The target is Ectodysplasin A from Callorhinchus milii.

Target sequence: MAVVHLQGHDSVIQVKQGGVLADWVRSSLNHKVFRLHSRSGELEVLMDGTYFIYSQVEVYYINFTDFASHEVLIDRTPFLQCTRSVENRKSKFNTCYTAGVCPLKARQKITVKMTYEDTVVNMSRHTTFFGAVRLNESL

Starting nanobody (VHH), with both chains numbered sequentially: EVQLVESGGGQVETGGSLRLSCQASGSLSSIDLMAWFRQRPGKEREFVATINMKRGDLTYGSSVKGRFTISRDNAKSTVYLQMNSLKPEDTAVYYCYAIKDRVISWGQGTQVTVSS

The predicted pose of the binder on its target:
Amino acid sequence: MAVVHLQGHDSVIQVKQGGVLADWVRSSLNHKVFRLHSRSGELEVLMDGTYFIYSQVEVYYINFTDFASHEVLIDRTPFLQCTRSVENRKSKFNTCYTAGVCPLKARQKITVKMTYEDTVVNMSRHTTFFGAVRLNESL
Amino acid sequence: EVQLVESGGGQVETGGSLRLSCQASGSLSSIDLMAWFRQRPGKEREFVATINMKRGDLTYGSSVKGRFTISRDNAKSTVYLQMNSLKPEDTAVYYCYAIKDRVISWGQGTQVTVSS
């Protein structure tokens, strides 16, 4: 099975306008099936198929009304959203993990986008990551 | 936990300048991120400026970009916020903020008041 696993670059960042996480570090990447566009944070699939896609993001809270929320987009269309609210006024941060399965065509791109502007993200290799597994050919 | 002490707040007229200081306990090199947030009357805390202590990247809120500058002095373990061209809407309590090893620290805050 062709796999890709991308990890954070071990930095605490504030997300810029547009909200797309970028500068992912490759842990593994099958270059026959996947291409990473590092600057844009876009993960391109090079082959048709059914894909398992997963992501986790760690967010630091600023206000007790904050959300730890991110989306997985296919091209520019939402595929998954993961949201956790502040559970109490003492909550300092949280992680949000999501996964799903969808068919993709060659040249489609997968991105992770923070739902809210000015989010503080822990781009830790262990707590912020995103990847995919090609399960089979389409249909 | 990092101890943070702000100073430099005060009252200033529209168009004026102030420089805020935030002194941190210990070395700045051990800190992951430092930032300034502010709380305007009746509002939640909002982002003003950050410095990524590991990578050096600077980020500014849209309402202060071009007017405010964040900087650091490692020898003094201090981060600064230079605020130029101040407006009445910049009136707020300004907070220093640090993240070290997944621990958030806030300063006590310093009042900035910009008069018409």

All structures and binding outcomes described here come from computation, not measurement.

## Step 1: Positions 97 and 102

Two CDR3 mutations, Y to L at position 97 and R to Y at position 102, together give a better predicted binder. L97 keeps the hydrophobic contact with target I62. Where R102 forms a salt bridge with target E58 and rests against F93, Y102 hydrogen-bonds to E58, packs against E58, Y60 and F93, and makes a backbone hydrogen bond to Y60. Binder I104 also reaches target I62, while binder E44 loses target N63 and T65. The aromatic ring plausibly suits its aromatic neighbours, although the mutations cannot be credited separately. This variant becomes the working design.

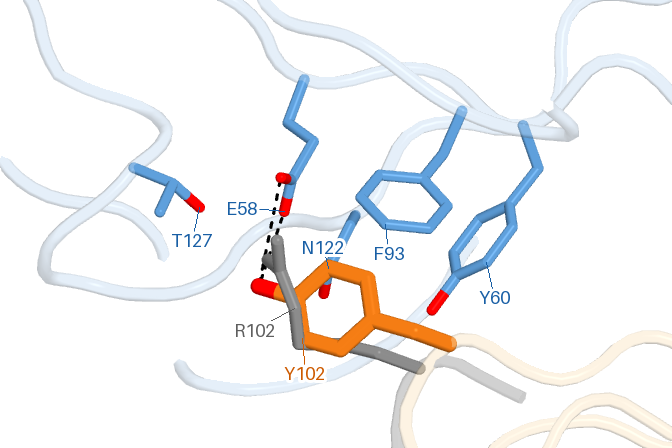
R to Y at position 102 near target E58, Y60 and F93, with the old side chain gray, the new one orange and target residues blue. These views use one predicted model apiece and draw its polar contacts as dashes; a bond that most other predictions lack is treated as absent in the text.

## Step 2: Positions 54 and 104

Mutating K to R at position 54 and I to R at position 104 is predicted to be severely damaging, and no reliable binding pose emerges. In the working design, CDR2 residue K54 only grazes target D10 and S11, whereas I104 in CDR3 lies against Y60, I62 and K92. Placing a positive charge beside hydrophobic residues and a lysine is the likelier problem.

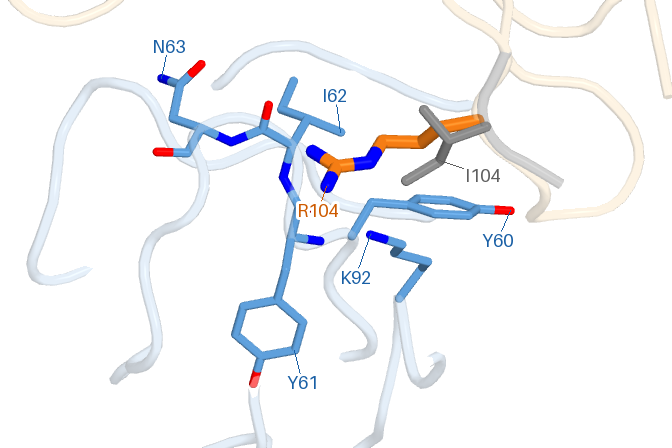
I to R at position 104, overlaid on the earlier pose beside target Y60, I62 and K92.

## Step 3: Positions 99 and 102

With I to G at position 99 and Y to R at position 102, the modelled interface deteriorates sharply and the nanobody cannot be placed with confidence. Both original CDR3 side chains pack against target Y60. Glycine removes one and arginine replaces the ring of the other, which may leave that tyrosine poorly covered.

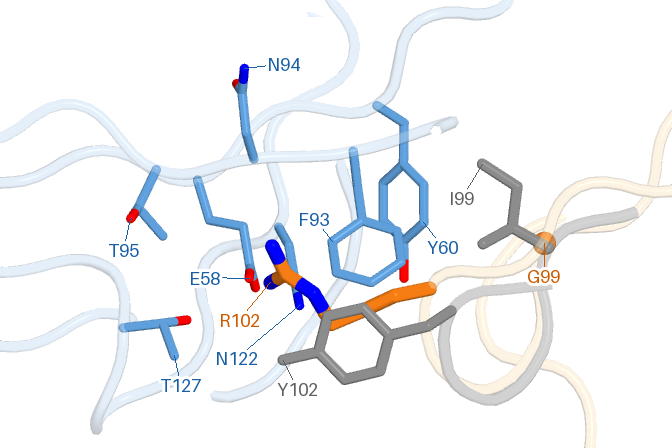
Y to R at position 102 and I to G at position 99, overlaid on the earlier pose near target E58, Y60 and F93.

## Step 4: Positions 32 and 52

The combination of D to L at position 32 and N to Y at position 52 is expected to hurt greatly, leaving the pose uncertain. D32, in CDR1, contacts target V12, while N52, in CDR2, hydrogen-bonds to S11 and the V12 backbone. A tyrosine may be too bulky so close to this target strand.

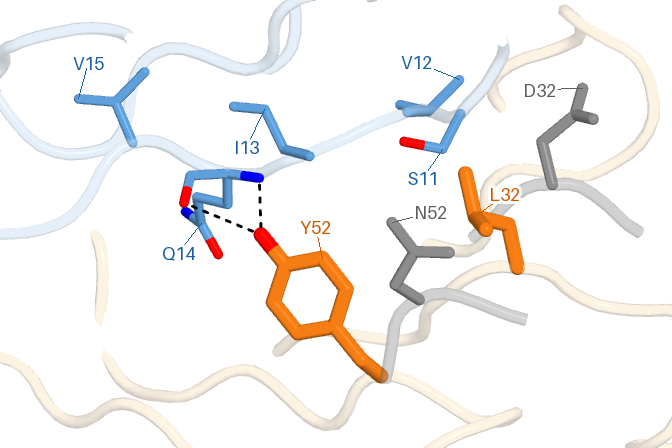
N to Y at position 52 and D to L at position 32, with target S11, V12 and I13.

## Step 5: Positions 32 and 33

Changing D to M at position 32 and L to I at position 33 yields a far poorer predicted binder with no dependable pose. Both CDR1 residues normally rest on target V12. Their replacements are hydrophobic and might seem suited to a valine, so side-chain shape or loop conformation may matter more here.

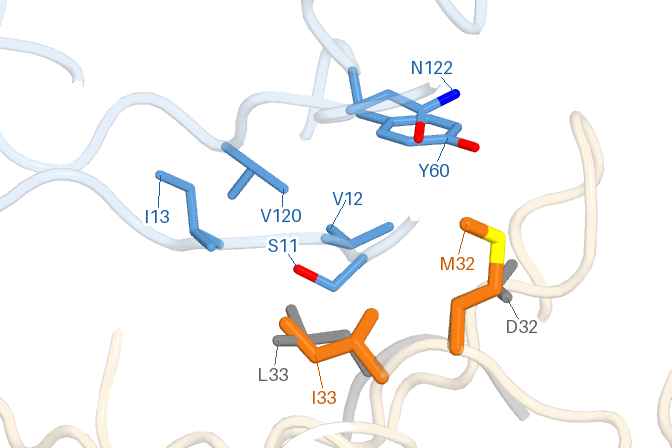
L to I at position 33 and D to M at position 32, near target V12, I13 and V120.

## Step 6: Positions 32 and 50

D to E at position 32, paired with T to H at position 50, is predicted to be highly damaging, and the binding geometry is unresolved. Glutamate keeps the charge beside target V12 but lengthens the side chain. Histidine puts a ring where the small CDR2 threonine meets target Q14. Either could crowd the interface.

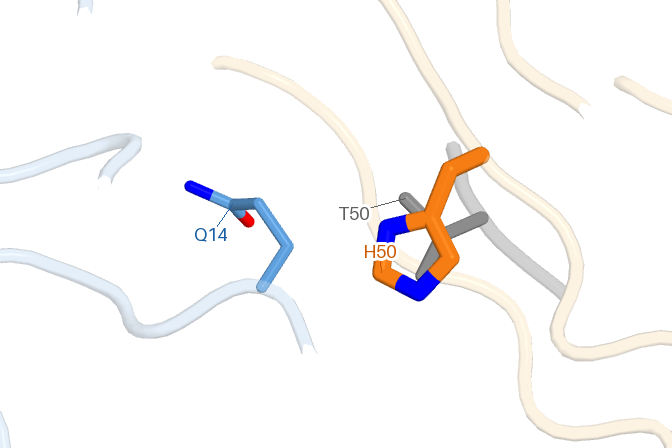
T to H at position 50, beside target Q14.

## Step 7: Positions 50 and 99

The modelled interface deteriorates greatly with T to K at position 50 and I to M at position 99, and no convincing pose remains. Compact, branched residues against target Q14 and Y60, respectively, give way to long, flexible ones that may fit less snugly.

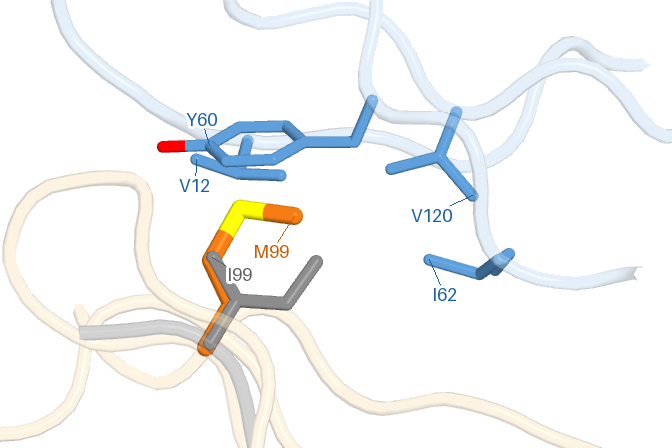
I to M at position 99, overlaid on the earlier pose among target V12, Y60, I62 and V120.

## Step 8: Positions 32 and 97

Introducing D to R at position 32 and L to F at position 97 is expected to hurt severely, with no trustworthy placement of the binder. Arginine reverses the charge next to target V12, and phenylalanine adds bulk against I62. Since the starting design accommodates tyrosine at position 97, suspicion falls more on the arginine.

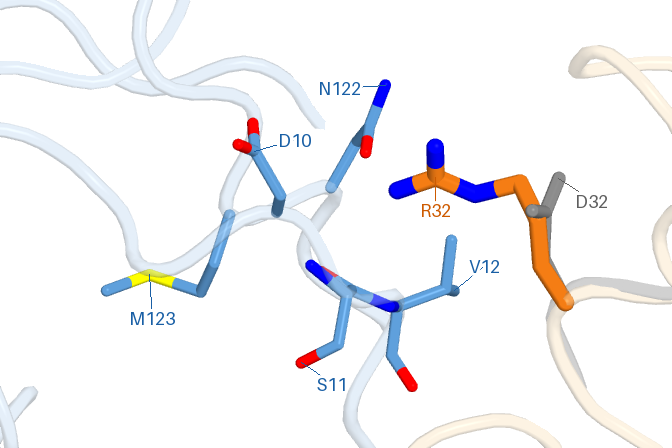
D to R at position 32, overlaid on the earlier pose near target D10, S11 and V12.

## Step 9: Positions 50 and 102

T to M at position 50 and Y to R at position 102 produce a poorer predicted binder. M50 still touches target Q14. R102 restores the E58 salt bridge and keeps the backbone bond to Y60, but no longer packs against Y60. In CDR2, N52 loses its bond to target S11 and R55 its contact with H9. The survival of a pose suggests that glycine 99 contributes to the larger decline in step 3.

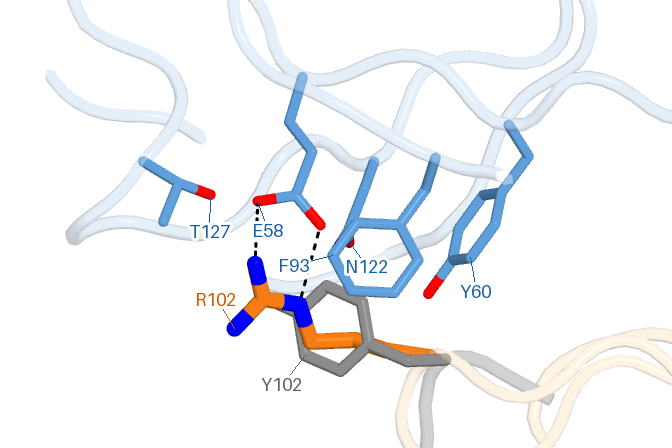
Y to R at position 102, with target E58, Y60 and F93.

## Step 10: Positions 32 and 52

Mutating D to T at position 32 and N to F at position 52 is predicted to be very damaging, and the pose becomes indeterminate. Phenylalanine cannot reproduce the asparagine's hydrogen bonds to target S11 and V12. As in step 4, a ring may crowd this strand, though the accompanying loss of D32 beside V12 clouds the interpretation.

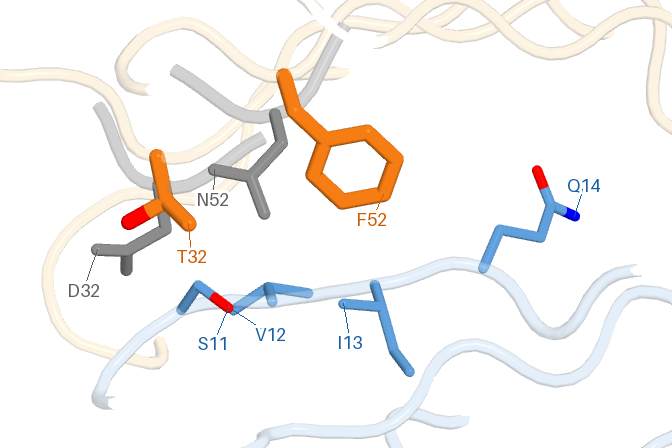
N to F at position 52 and D to T at position 32, beside target S11 through Q14.

## Step 11: Positions 52 and 59

With N to G at position 52 and T to N at position 59, both in CDR2, the modelled interface improves. G52 gives up the asparagine's hydrogen bonds and only brushes target V12, so those bonds appear dispensable. Whereas T59 scarcely reaches target Q14, N59 hydrogen-bonds to its backbone and packs against K16. Binder T50 and R55 also gain hydrogen bonds, to target Q14 and H9 respectively, perhaps because glycine lets the loop settle. Both mutations are carried into the working design.

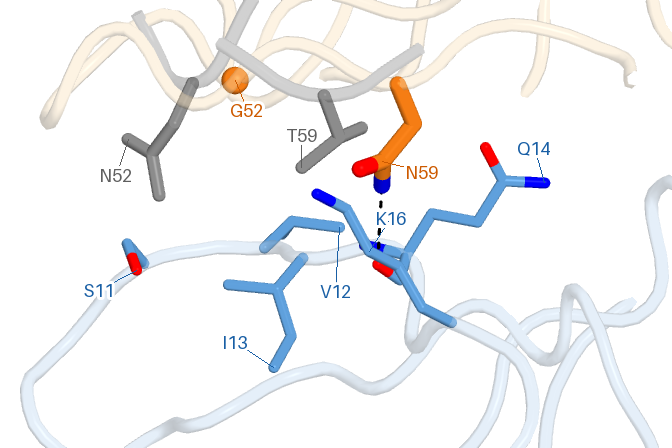
N to G at position 52 and T to N at position 59, with target S11, V12, Q14 and K16.

## Step 12: Positions 97 and 102

L to R at position 97 together with Y to R at position 102 is expected to hurt substantially. R97 makes little contact with target I62, a poor partner for a charged group. Y102 in the working design hydrogen-bonds to target N122 as well as E58, and R102 forms a salt bridge with E58 but lacks the bonds to N122 and Y60. Binder T50 loses its Q14 bond and I104 its Y60 contact, while L33 gains target V120.

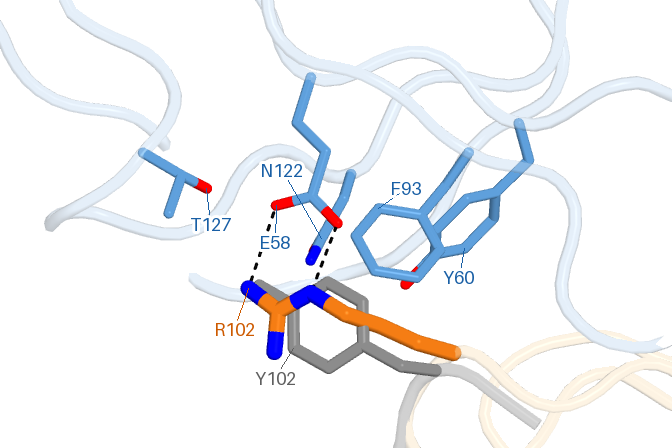
Y to R at position 102, among target E58, Y60, F93 and N122.

## Step 13: Positions 32 and 97

A much poorer predicted binder results from D to L at position 32 and L to I at position 97. L32 still meets target V12, but I97 nearly loses I62, suggesting that branching near the backbone limits its reach. The backbone bond to target Y60 passes from binder Y102 to D101, hinting at a shift in CDR3, and binder R55 loses contact with target S11.

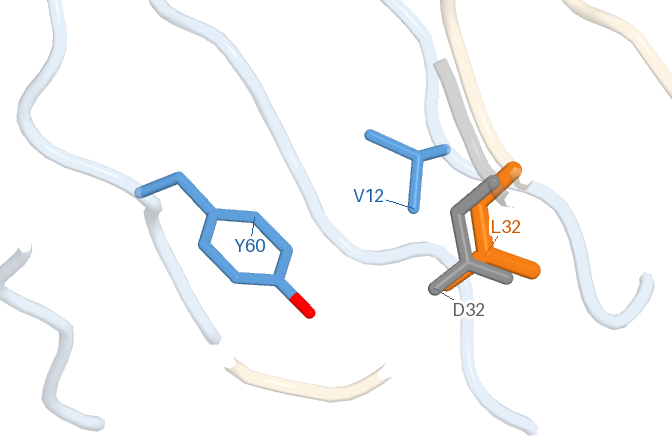
D to L at position 32, near target V12 and Y60.

## Step 14: Positions 33 and 102

The pairing of L to I at position 33 with Y to R at position 102 is predicted to be strongly damaging. I33 retains the leucine's contacts with target V12 and I13. R102 packs against E58, Y60 and F93, but again exchanges the hydrogen bonds to N122 and Y60 for an E58 salt bridge. That exchange may contribute, although the contacts do not fully explain so large a decline.

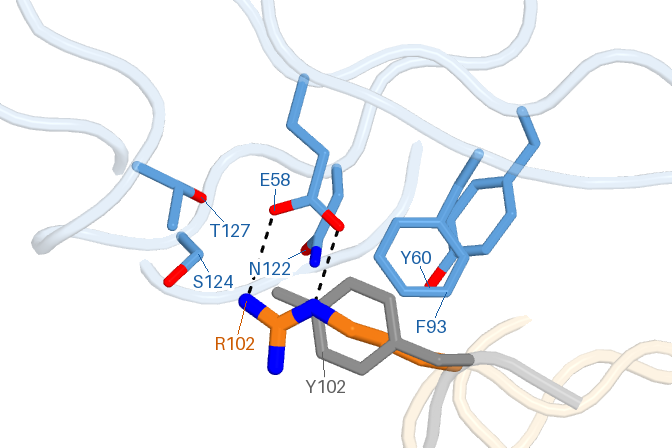
Y to R at position 102, beside target E58, Y60, F93 and N122.

## Step 15: Positions 53 and 59

M to I at position 53 and N to T at position 59 are together expected to hurt. Neither residue at position 53 touches the target consistently. Returning to T59 removes the bond to the target Q14 backbone and the K16 contact, while binder F47 loses target D118 and R55 loses its H9 bond. This supports a role for N59 in step 11, though an indirect effect of I53 remains possible.

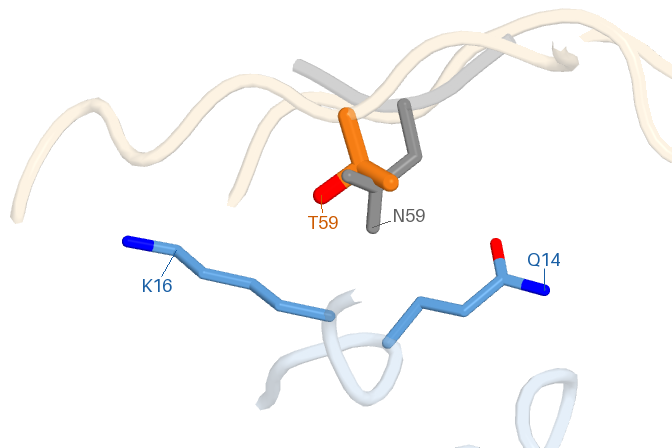
N to T at position 59, with target Q14 and K16.

## Step 16: Positions 32 and 59

The modelled interface deteriorates markedly with D to N at position 32 and N to Y at position 59. N32 keeps the contact with target V12 but lacks the charge. Y59 packs against target Q14, K16 and D118 and hydrogen-bonds to D118, but gives up the Q14 backbone bond. Binder K54 gains target D10, while F47 loses D118 and I104 loses Y60. The tyrosine may displace existing interactions, or the aspartate may matter in ways its contacts do not show.

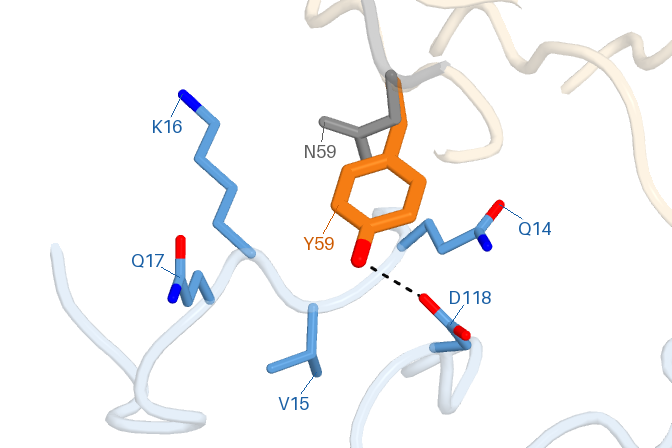
N to Y at position 59, near target Q14, K16 and D118.

## Step 17: Positions 99 and 102

Mutating I to T at position 99 and Y to D at position 102 gives a far poorer predicted binder, without a credible pose. Threonine offers less hydrophobic surface to target Y60. Aspartate removes the ring that meets Y60 and F93, and its charge probably repels target E58.

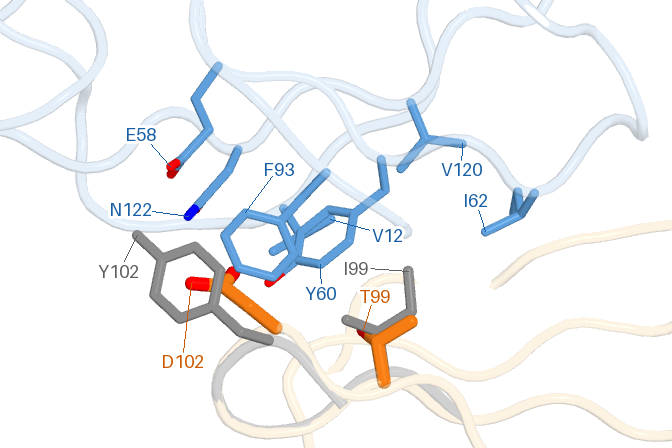
Y to D at position 102 and I to T at position 99, overlaid on the earlier pose near target E58, Y60 and F93.

## Step 18: Positions 50 and 97

T to H at position 50 combined with L to S at position 97 is predicted to be very damaging. H50 contacts target Q14 without the threonine's hydrogen bond, and the small, polar S97 hardly reaches I62. Binder F47 also loses target D118. Both polar and hydrophobic fit thus appear to suffer.

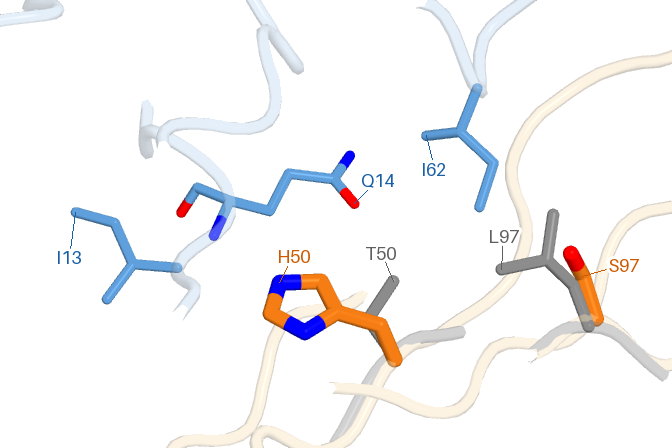
T to H at position 50 and L to S at position 97, with target I13, Q14 and I62.

## The final design and the target's preferences

The best design is that of step 11, a far better predicted binder than the start, with a confidently modelled interface. It carries N to G at position 52, T to N at position 59, Y to L at position 97 and R to Y at position 102.

Final sequence: EVQLVESGGGQVETGGSLRLSCQASGSLSSIDLMAWFRQRPGKEREFVATIGMKRGDLNYGSSVKGRFTISRDNAKSTVYLQMNSLKPEDTAVYYCLAIKDYVISWGQGTQVTVSS

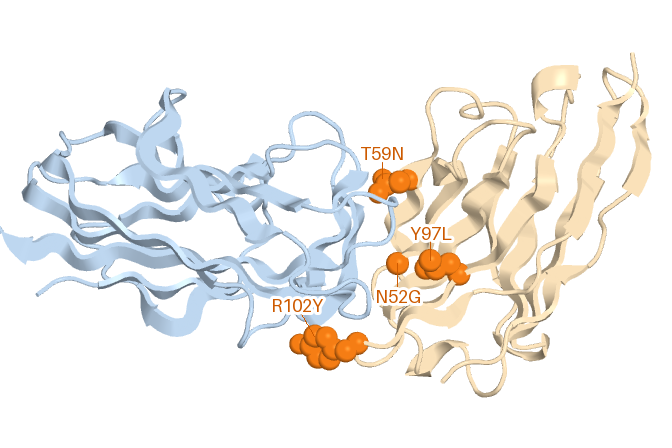
The final complex, with the target pale blue, the binder pale orange and side chains that differ from the start as orange spheres.

The predictions favor hydrophobic coverage of target Y60 and I62 by binder L97, I99 and I104, with framework residues F37, R45 and W106 meeting the adjoining F64. At binder position 102 they favor tyrosine, which combines packing against target Y60 and F93 with hydrogen bonds to E58 and N122.

Along target S11 to K16, they favor compact CDR2 residues: glycine at position 52, and threonine at 50 and asparagine at 59 to hydrogen-bond with Q14. Binder R55 bonds to target H9 and forms a salt bridge with D23, and F47 rests on Q14 and D118. D32 and L33 are best retained against target V12, since every variant altering either is a much poorer predicted binder.

Because all mutations are made in pairs, individual effects remain inferences. With that caution, the predictions argue against bulky residues at binder positions 50, 52 and 59, charged ones at 97, 102 and 104, and small or polar replacements for the hydrophobic residues at 97 and 99.